The target is a DUF2508 domain-containing protein from Clostridia: MADMMELSVQYRTVGIKCRKRLTELERLLRDDDFSLNEYELKREITMLTAMTRDCIATSNYLKSYFERRQQLESIRRKEAGI

The starting design is a 63-residue minibinder: MTKEEFEKLFKKFIKDIEKNSKEVTAQIKKEGFMNESDAIQMSLLSAALKLDIESLKEILKEN

This is the structural model for those sequences.
Amino acid sequence: MADMMELSVQYRTVGIKCRKRLTELERLLRDDDFSLNEYELKREITMLTAMTRDCIATSNYLKSYFERRQQLESIRRKEAGI
Amino acid sequence: MTKEEFEKLFKKFIKDIEKNSKEVTAQIKKEGFMNESDAIQMSLLSAALKLDIESLKEILKEN
Repeated sequence: MADMMELSVQYRTVGIKCRKRLTELERLLRDDDFSLNEYELKREITMLTAMTRDCIATSNYLKSYFERRQQLESIRRKEAGI
Repeated sequence: MTKEEFEKLFKKFIKDIEKNSKEVTAQIKKEGFMNESDAIQMSLLSAALKLDIESLKEILKEN
């Protein structure tokens, strides 16, 4: 079943895009003057930080789950052949 | 990437993540978890993403 690996890639893609936006907002907050809505920037940064972390963690877990399942299936096929 | 472009793309990803969460849940019901630790980990990750998505929906609604 390829669904777990495809889901892992989708979560990682979302996480990477969130991180790119996060990095852009952090630069704007650091480099900009008093004309920006600093409250809204900080609020988005906080949320994107959480989303980035959680999407990447989910992606890594799904990949690890898929790889462990494949290893177990390979071991079972070898043992059955013996 | 502009804020408007990100919001459009992000709305699509919210829909995709919600659909993917349902698909992961269905797959697990069919196959079961490999162990109790996997069940706990997926539950924690699902709960965290659900809260993140709800918070982002609030931010997008305000903009």

The site is a long, mostly helical surface. Target Tyr11, Val14, Met47, Met51 and Cys55 form its largely nonpolar middle, with Tyr61, Tyr65, Arg68 and Arg69 toward one end and Arg21, Arg43 and Glu44 toward the other. The binder lays two helices along it. All structures and binding changes here are a model's predictions, not measurements.

## Variant 1

Replacing binder Ile17 with Thr and Asp52 with Asn greatly reduces predicted binding. In the starting design, Ile17 lies against target Tyr11 and Val14, and Asp52 against target Ala50 and Met51. Threonine may be too polar for that patch, but the variant cannot be placed reliably enough to tell.

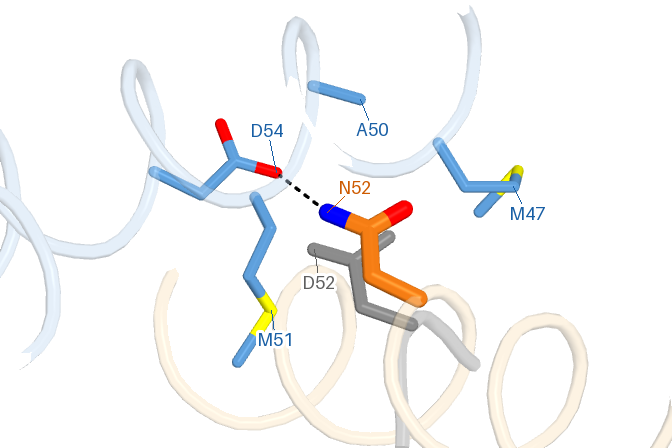
Asp52 to Asn, with the old side chain gray, the new one orange, and target Met47, Ala50, Met51 and Asp54 blue. Throughout, dashed lines are the polar contacts of just the one model drawn; the text counts only contacts that most of the models share.

## Variant 2

Phe6 to Leu with Asp38 to Leu is disfavored by the calculation. Binder Asp38 hydrogen-bonds to target Tyr61 and forms a salt bridge with Arg68, which a leucine side chain cannot do. The binder docks differently: position 6 leaves target Cys18, Arg21 and Leu48 for Leu7, while Leu38 only grazes target Glu44.

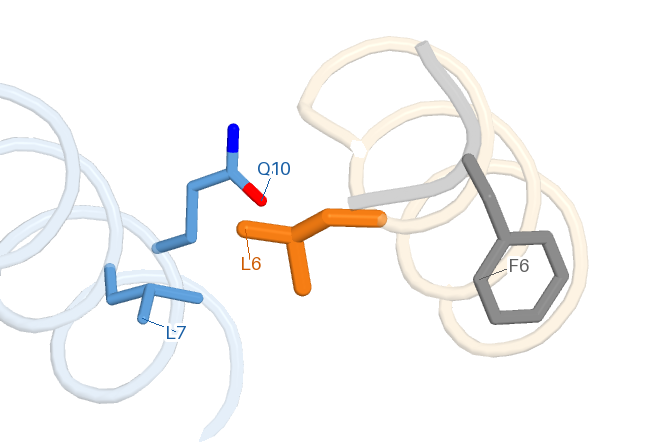
Phe6 to Leu near target Leu7 and Gln10, with the old binder superposed on the new pose.

## Variant 3

Asp52 to Tyr with Ile53 to Met is expected to reduce affinity. Tyr52 meets target Met47 and Met51 and hydrogen-bonds to Asp54, while position 53 loses its faint contact with target Met51. Farther along, binder Asp38 separates from target Tyr65 and Arg68, which may outweigh the local gain.

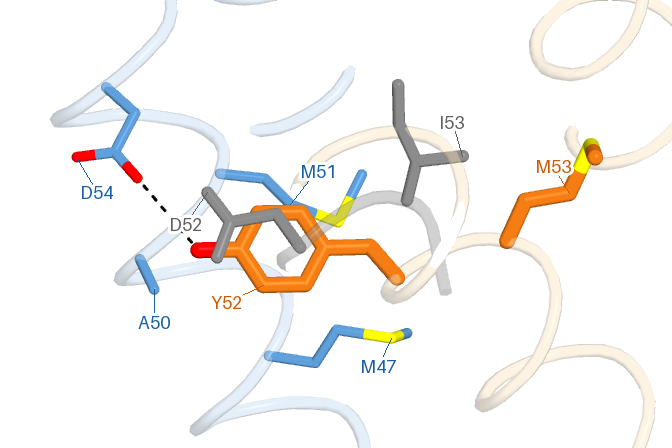
Asp52 to Tyr and Ile53 to Met, beside target Met47, Ala50, Met51 and Asp54.

## Variant 4

With Asn20 to Gln and Asp38 to Thr, predicted binding falls sharply. No dependable complex emerges. Threonine lacks the charge that pairs with target Arg68, a plausible cost, although the longer glutamine could also disturb the fit against target Leu7 and Tyr11.

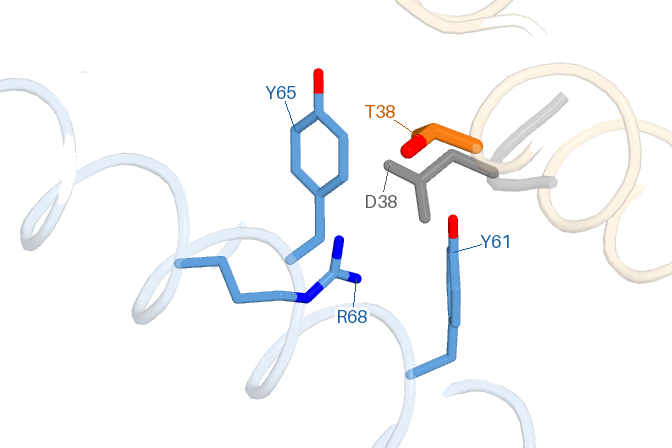
Asp38 to Thr by target Tyr61, Tyr65 and Arg68, with the variant superposed on the earlier pose.

## Variant 5

Asp38 to Ser with Asp52 to Met is strongly disfavored by the calculation. Methionine might seem a natural neighbor for target Ala50 and Met51, but the binder's placement is too uncertain to show any benefit. Losing the carboxylate opposite target Arg68 is again a suspect.

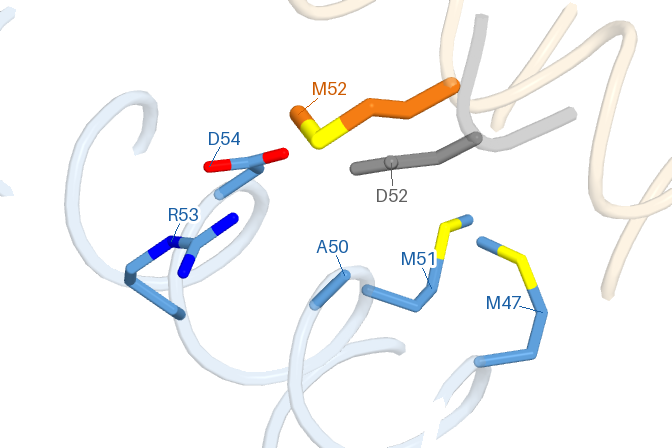
Asp52 to Met near target Ala50, Met51 and Asp54, with the variant overlaid on the earlier pose.

## Variant 6

Gln41 to Val and Leu49 to Gln are predicted to diminish binding severely. Gln41 rests on target Tyr61, and Leu49 nestles among target Tyr11, Asp54, Cys55 and Thr58. Burying an amide there is probably costly, though the new contacts are unresolved.

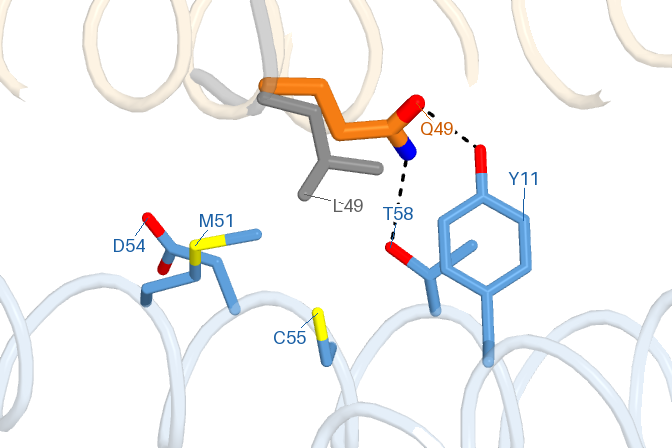
Leu49 to Gln among target Tyr11, Met51, Asp54, Cys55 and Thr58.

## Variant 7

Glu23 to Ile with Leu49 to Phe reduces predicted binding. Position 23 gives up a marginal contact with target Leu7. Phe49 keeps target Tyr11 and Cys55 but trades Asp54 and Thr58 for Met51, and binder Leu45 loses target Ala57. The ring may be too bulky to sit as leucine does.

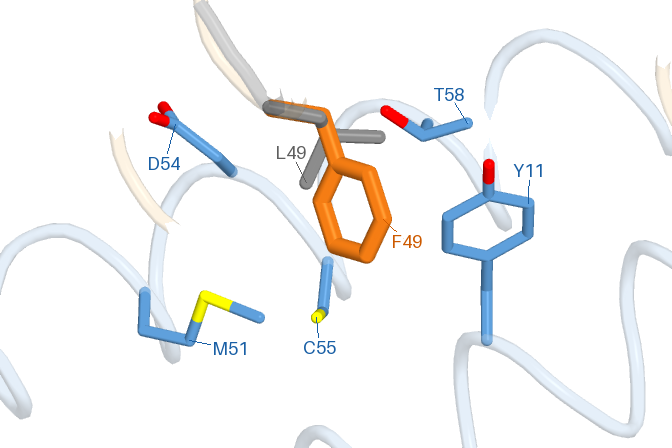
Leu49 to Phe, with target Tyr11, Met51, Asp54, Cys55 and Thr58.

## Variant 8

Asp52 to Asn, this time with Ile53 to Lys, brings a large drop in expected affinity. There is no trustworthy structure to inspect. Asparagine should relieve repulsion from target Asp54, but lysine puts a charge where Ile53 brushed the nonpolar target Met51. Either replacement could be responsible.

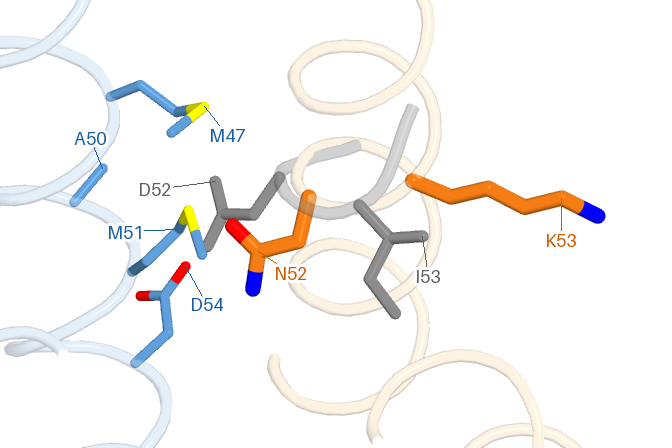
Asp52 to Asn and Ile53 to Lys, near target Met47, Ala50, Met51 and Asp54.

## Variant 9

Combining Leu9 to Val with Asp52 to Gly lowers predicted binding. Val9 retains the contact with target Lys17, whereas Gly52 scarcely reaches target Met51, and binder Leu45 loses target Thr58. Glycine removes packing surface and may also loosen the second helix.

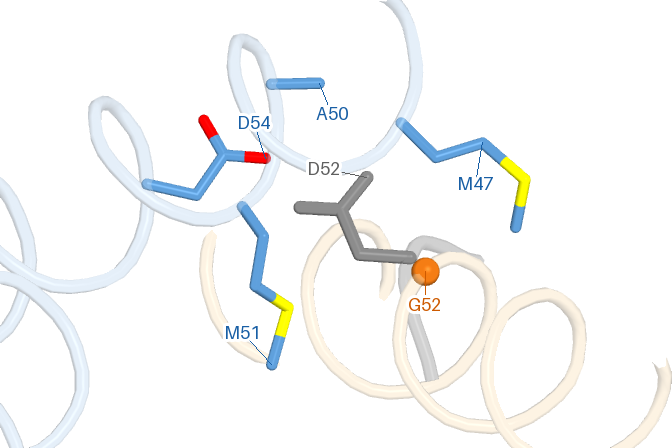
Asp52 to Gly opposite target Met47, Ala50, Met51 and Asp54.

## Variant 10

Gln27 to Met and Met34 to Gln leave predicted binding essentially unchanged. Position 27 still lies against target Met4, and loop position 34 against target Tyr65, suggesting that either flexible side chain serves. The starting design remains the current lead.

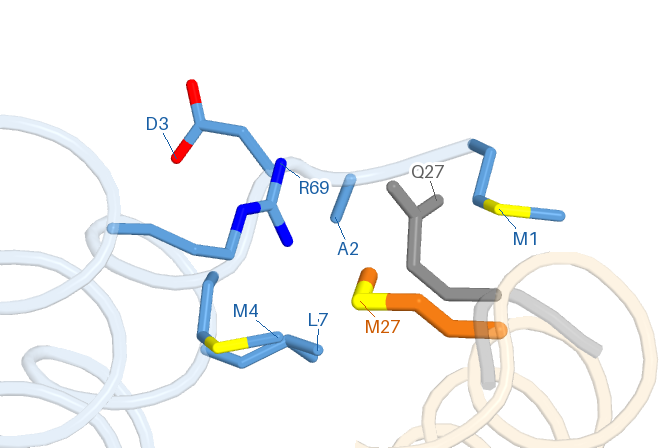
Gln27 to Met beside target Met1, Met4, Leu7 and Arg69.

## Variant 11

Asn20 to Leu with Leu56 to Met greatly improves predicted binding, and this variant becomes the current lead. Position 20 keeps target Tyr11 and exchanges Leu7 for Gln10. Met56 spans target Met47 and Met51, where leucine reached only Met51.

Elsewhere, binder Phe13 gains target Leu48, and binder Glu31 and Gly32 gain backbone hydrogen bonds with target Arg69. A nonpolar partner for the tyrosine ring and a flexible reach across the methionines may seat both helices better, but the two contributions cannot be separated.

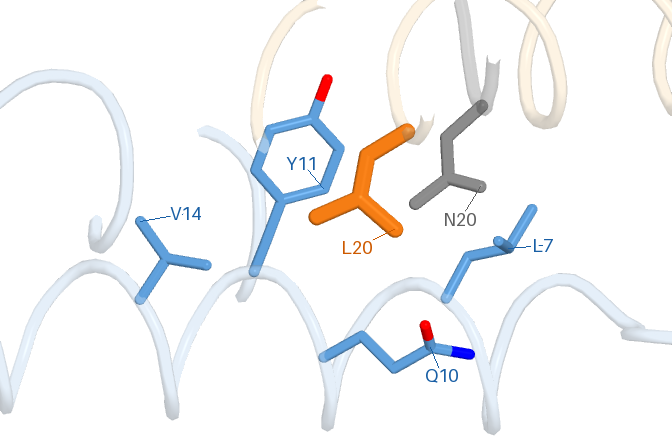
Asn20 to Leu among target Leu7, Gln10, Tyr11 and Val14.

## Variant 12

Leu9 to Ile with Val24 to Met makes little difference to expected affinity, so neither is kept. Position 9, which in the current lead lies against target Arg21, stays there. Met24 meets target Leu7 and Leu62 as valine does, and gains and losses elsewhere appear to balance.

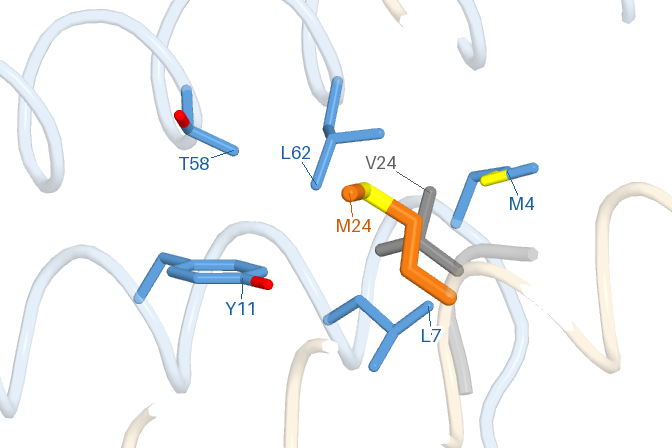
Val24 to Met near target Met4, Leu7, Tyr11, Thr58 and Leu62.

## Variant 13

Leu9 to Glu and Leu20 to Val are heavily disfavored by the calculation. Glu9 leaves target Arg21 for a salt bridge with Lys17, while Val20 meets target Leu7 instead of Gln10 and Tyr11. Binder Phe6, Phe10 and Phe13 also change partners. The first helix seems to shift, at a cost the new ion pair does not repay.

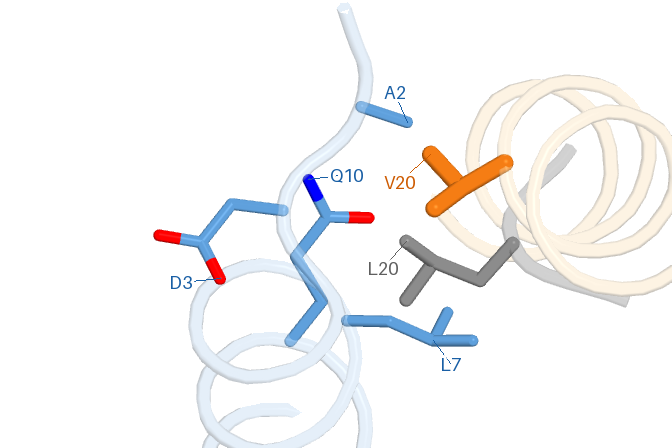
Leu20 to Val near target Leu7 and Gln10, with the old binder overlaid on the new pose.

## Variant 14

Phe10 to Tyr with Ile28 to Ala is expected to enhance affinity, and both replacements join the current lead. Phe10 lay against target Glu44 and Leu48. Tyr10 contacts target Glu44 and Met47 and hydrogen-bonds to Arg21 and Glu44, while Ala28 gives up most of the contact with target Met4. A hydroxyl between opposite charges is the likelier source of the gain, though it is not tested alone.

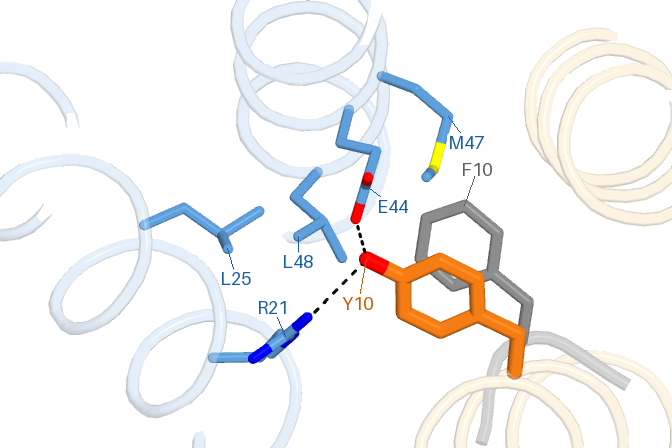
Phe10 to Tyr among target Arg21, Leu25, Glu44, Met47 and Leu48.

## Variant 15

With Ile17 to Tyr and Asp38 to Leu, predicted binding is drastically reduced. The binder has no well-defined placement. Tyrosine may crowd the space that Ile17 now fills between target Val14, Met51 and Cys55, and leucine again forfeits the charge pairing with target Arg68.

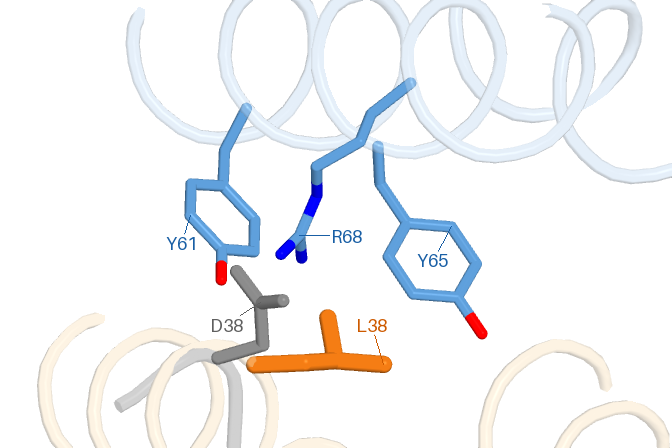
Asp38 to Leu beside target Tyr61, Tyr65 and Arg68.

## Variant 16

Phe6 to Leu with Leu45 to Ile is about neutral in the calculation and is not carried forward. By now Phe6 only skims target Arg21, so there is probably little to lose. Ile45 holds target Thr58 and Tyr61 but not Ala57. Binder Leu49 loses target Cys55 and Thr58, and the contacts do not explain why this is tolerated.

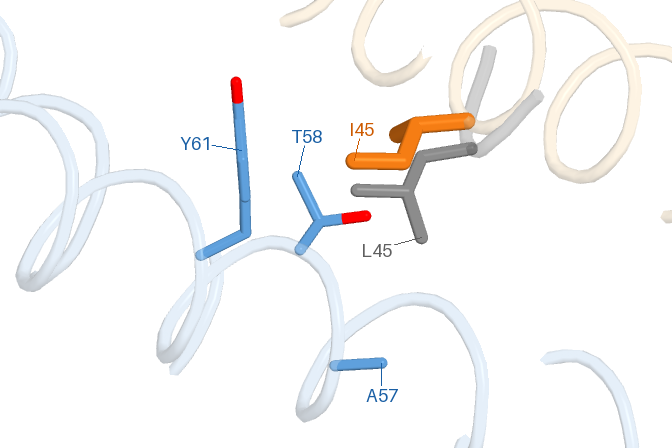
Leu45 to Ile against target Ala57, Thr58 and Tyr61.

## What this target wants

The best design is variant 14, which carries Phe10 to Tyr, Asn20 to Leu, Ile28 to Ala and Leu56 to Met, and is predicted to bind far better than the start: MTKEEFEKLYKKFIKDIEKLSKEVTAQAKKEGFMNESDAIQMSLLSAALKLDIESMKEILKEN

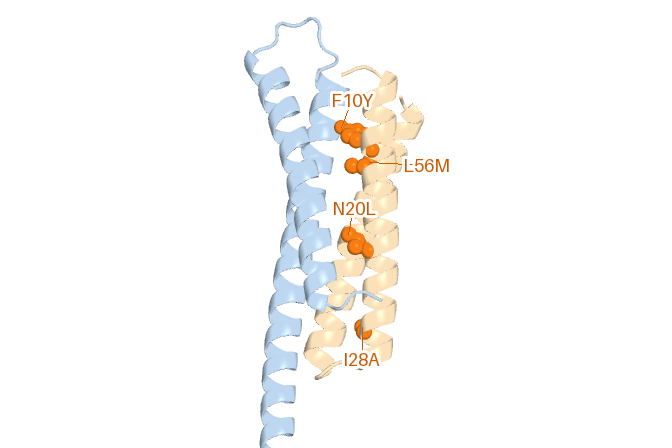
The final complex, with the target pale blue, the binder pale orange and the side chains that differ from the start as orange spheres.

The predictions favor a nonpolar center built from medium-sized side chains. Binder Ile17, Leu20, Leu45 and Leu49 cover the stretch around target Tyr11, Val14, Cys55 and Thr58, while binder Met56 and Ile59 extend the packing over target Met47. Toward the ends they favor matched polar groups: binder Tyr10 between target Arg21 and Glu44, and binder Asp38 against target Tyr61 and Arg68. Binder positions 24, 27 and 34 appear more forgiving.

Every variant that replaces binder Asp38, Leu49, Asp52 or Ile17 is disfavored, although each carries a second change. That includes Asp52 despite its closeness to target Asp54, so removing an apparent charge conflict need not help. On balance, the predictions favor keeping both aspartates, retaining leucine at position 20, and avoiding polar or bulky aromatic side chains at positions 17 and 49.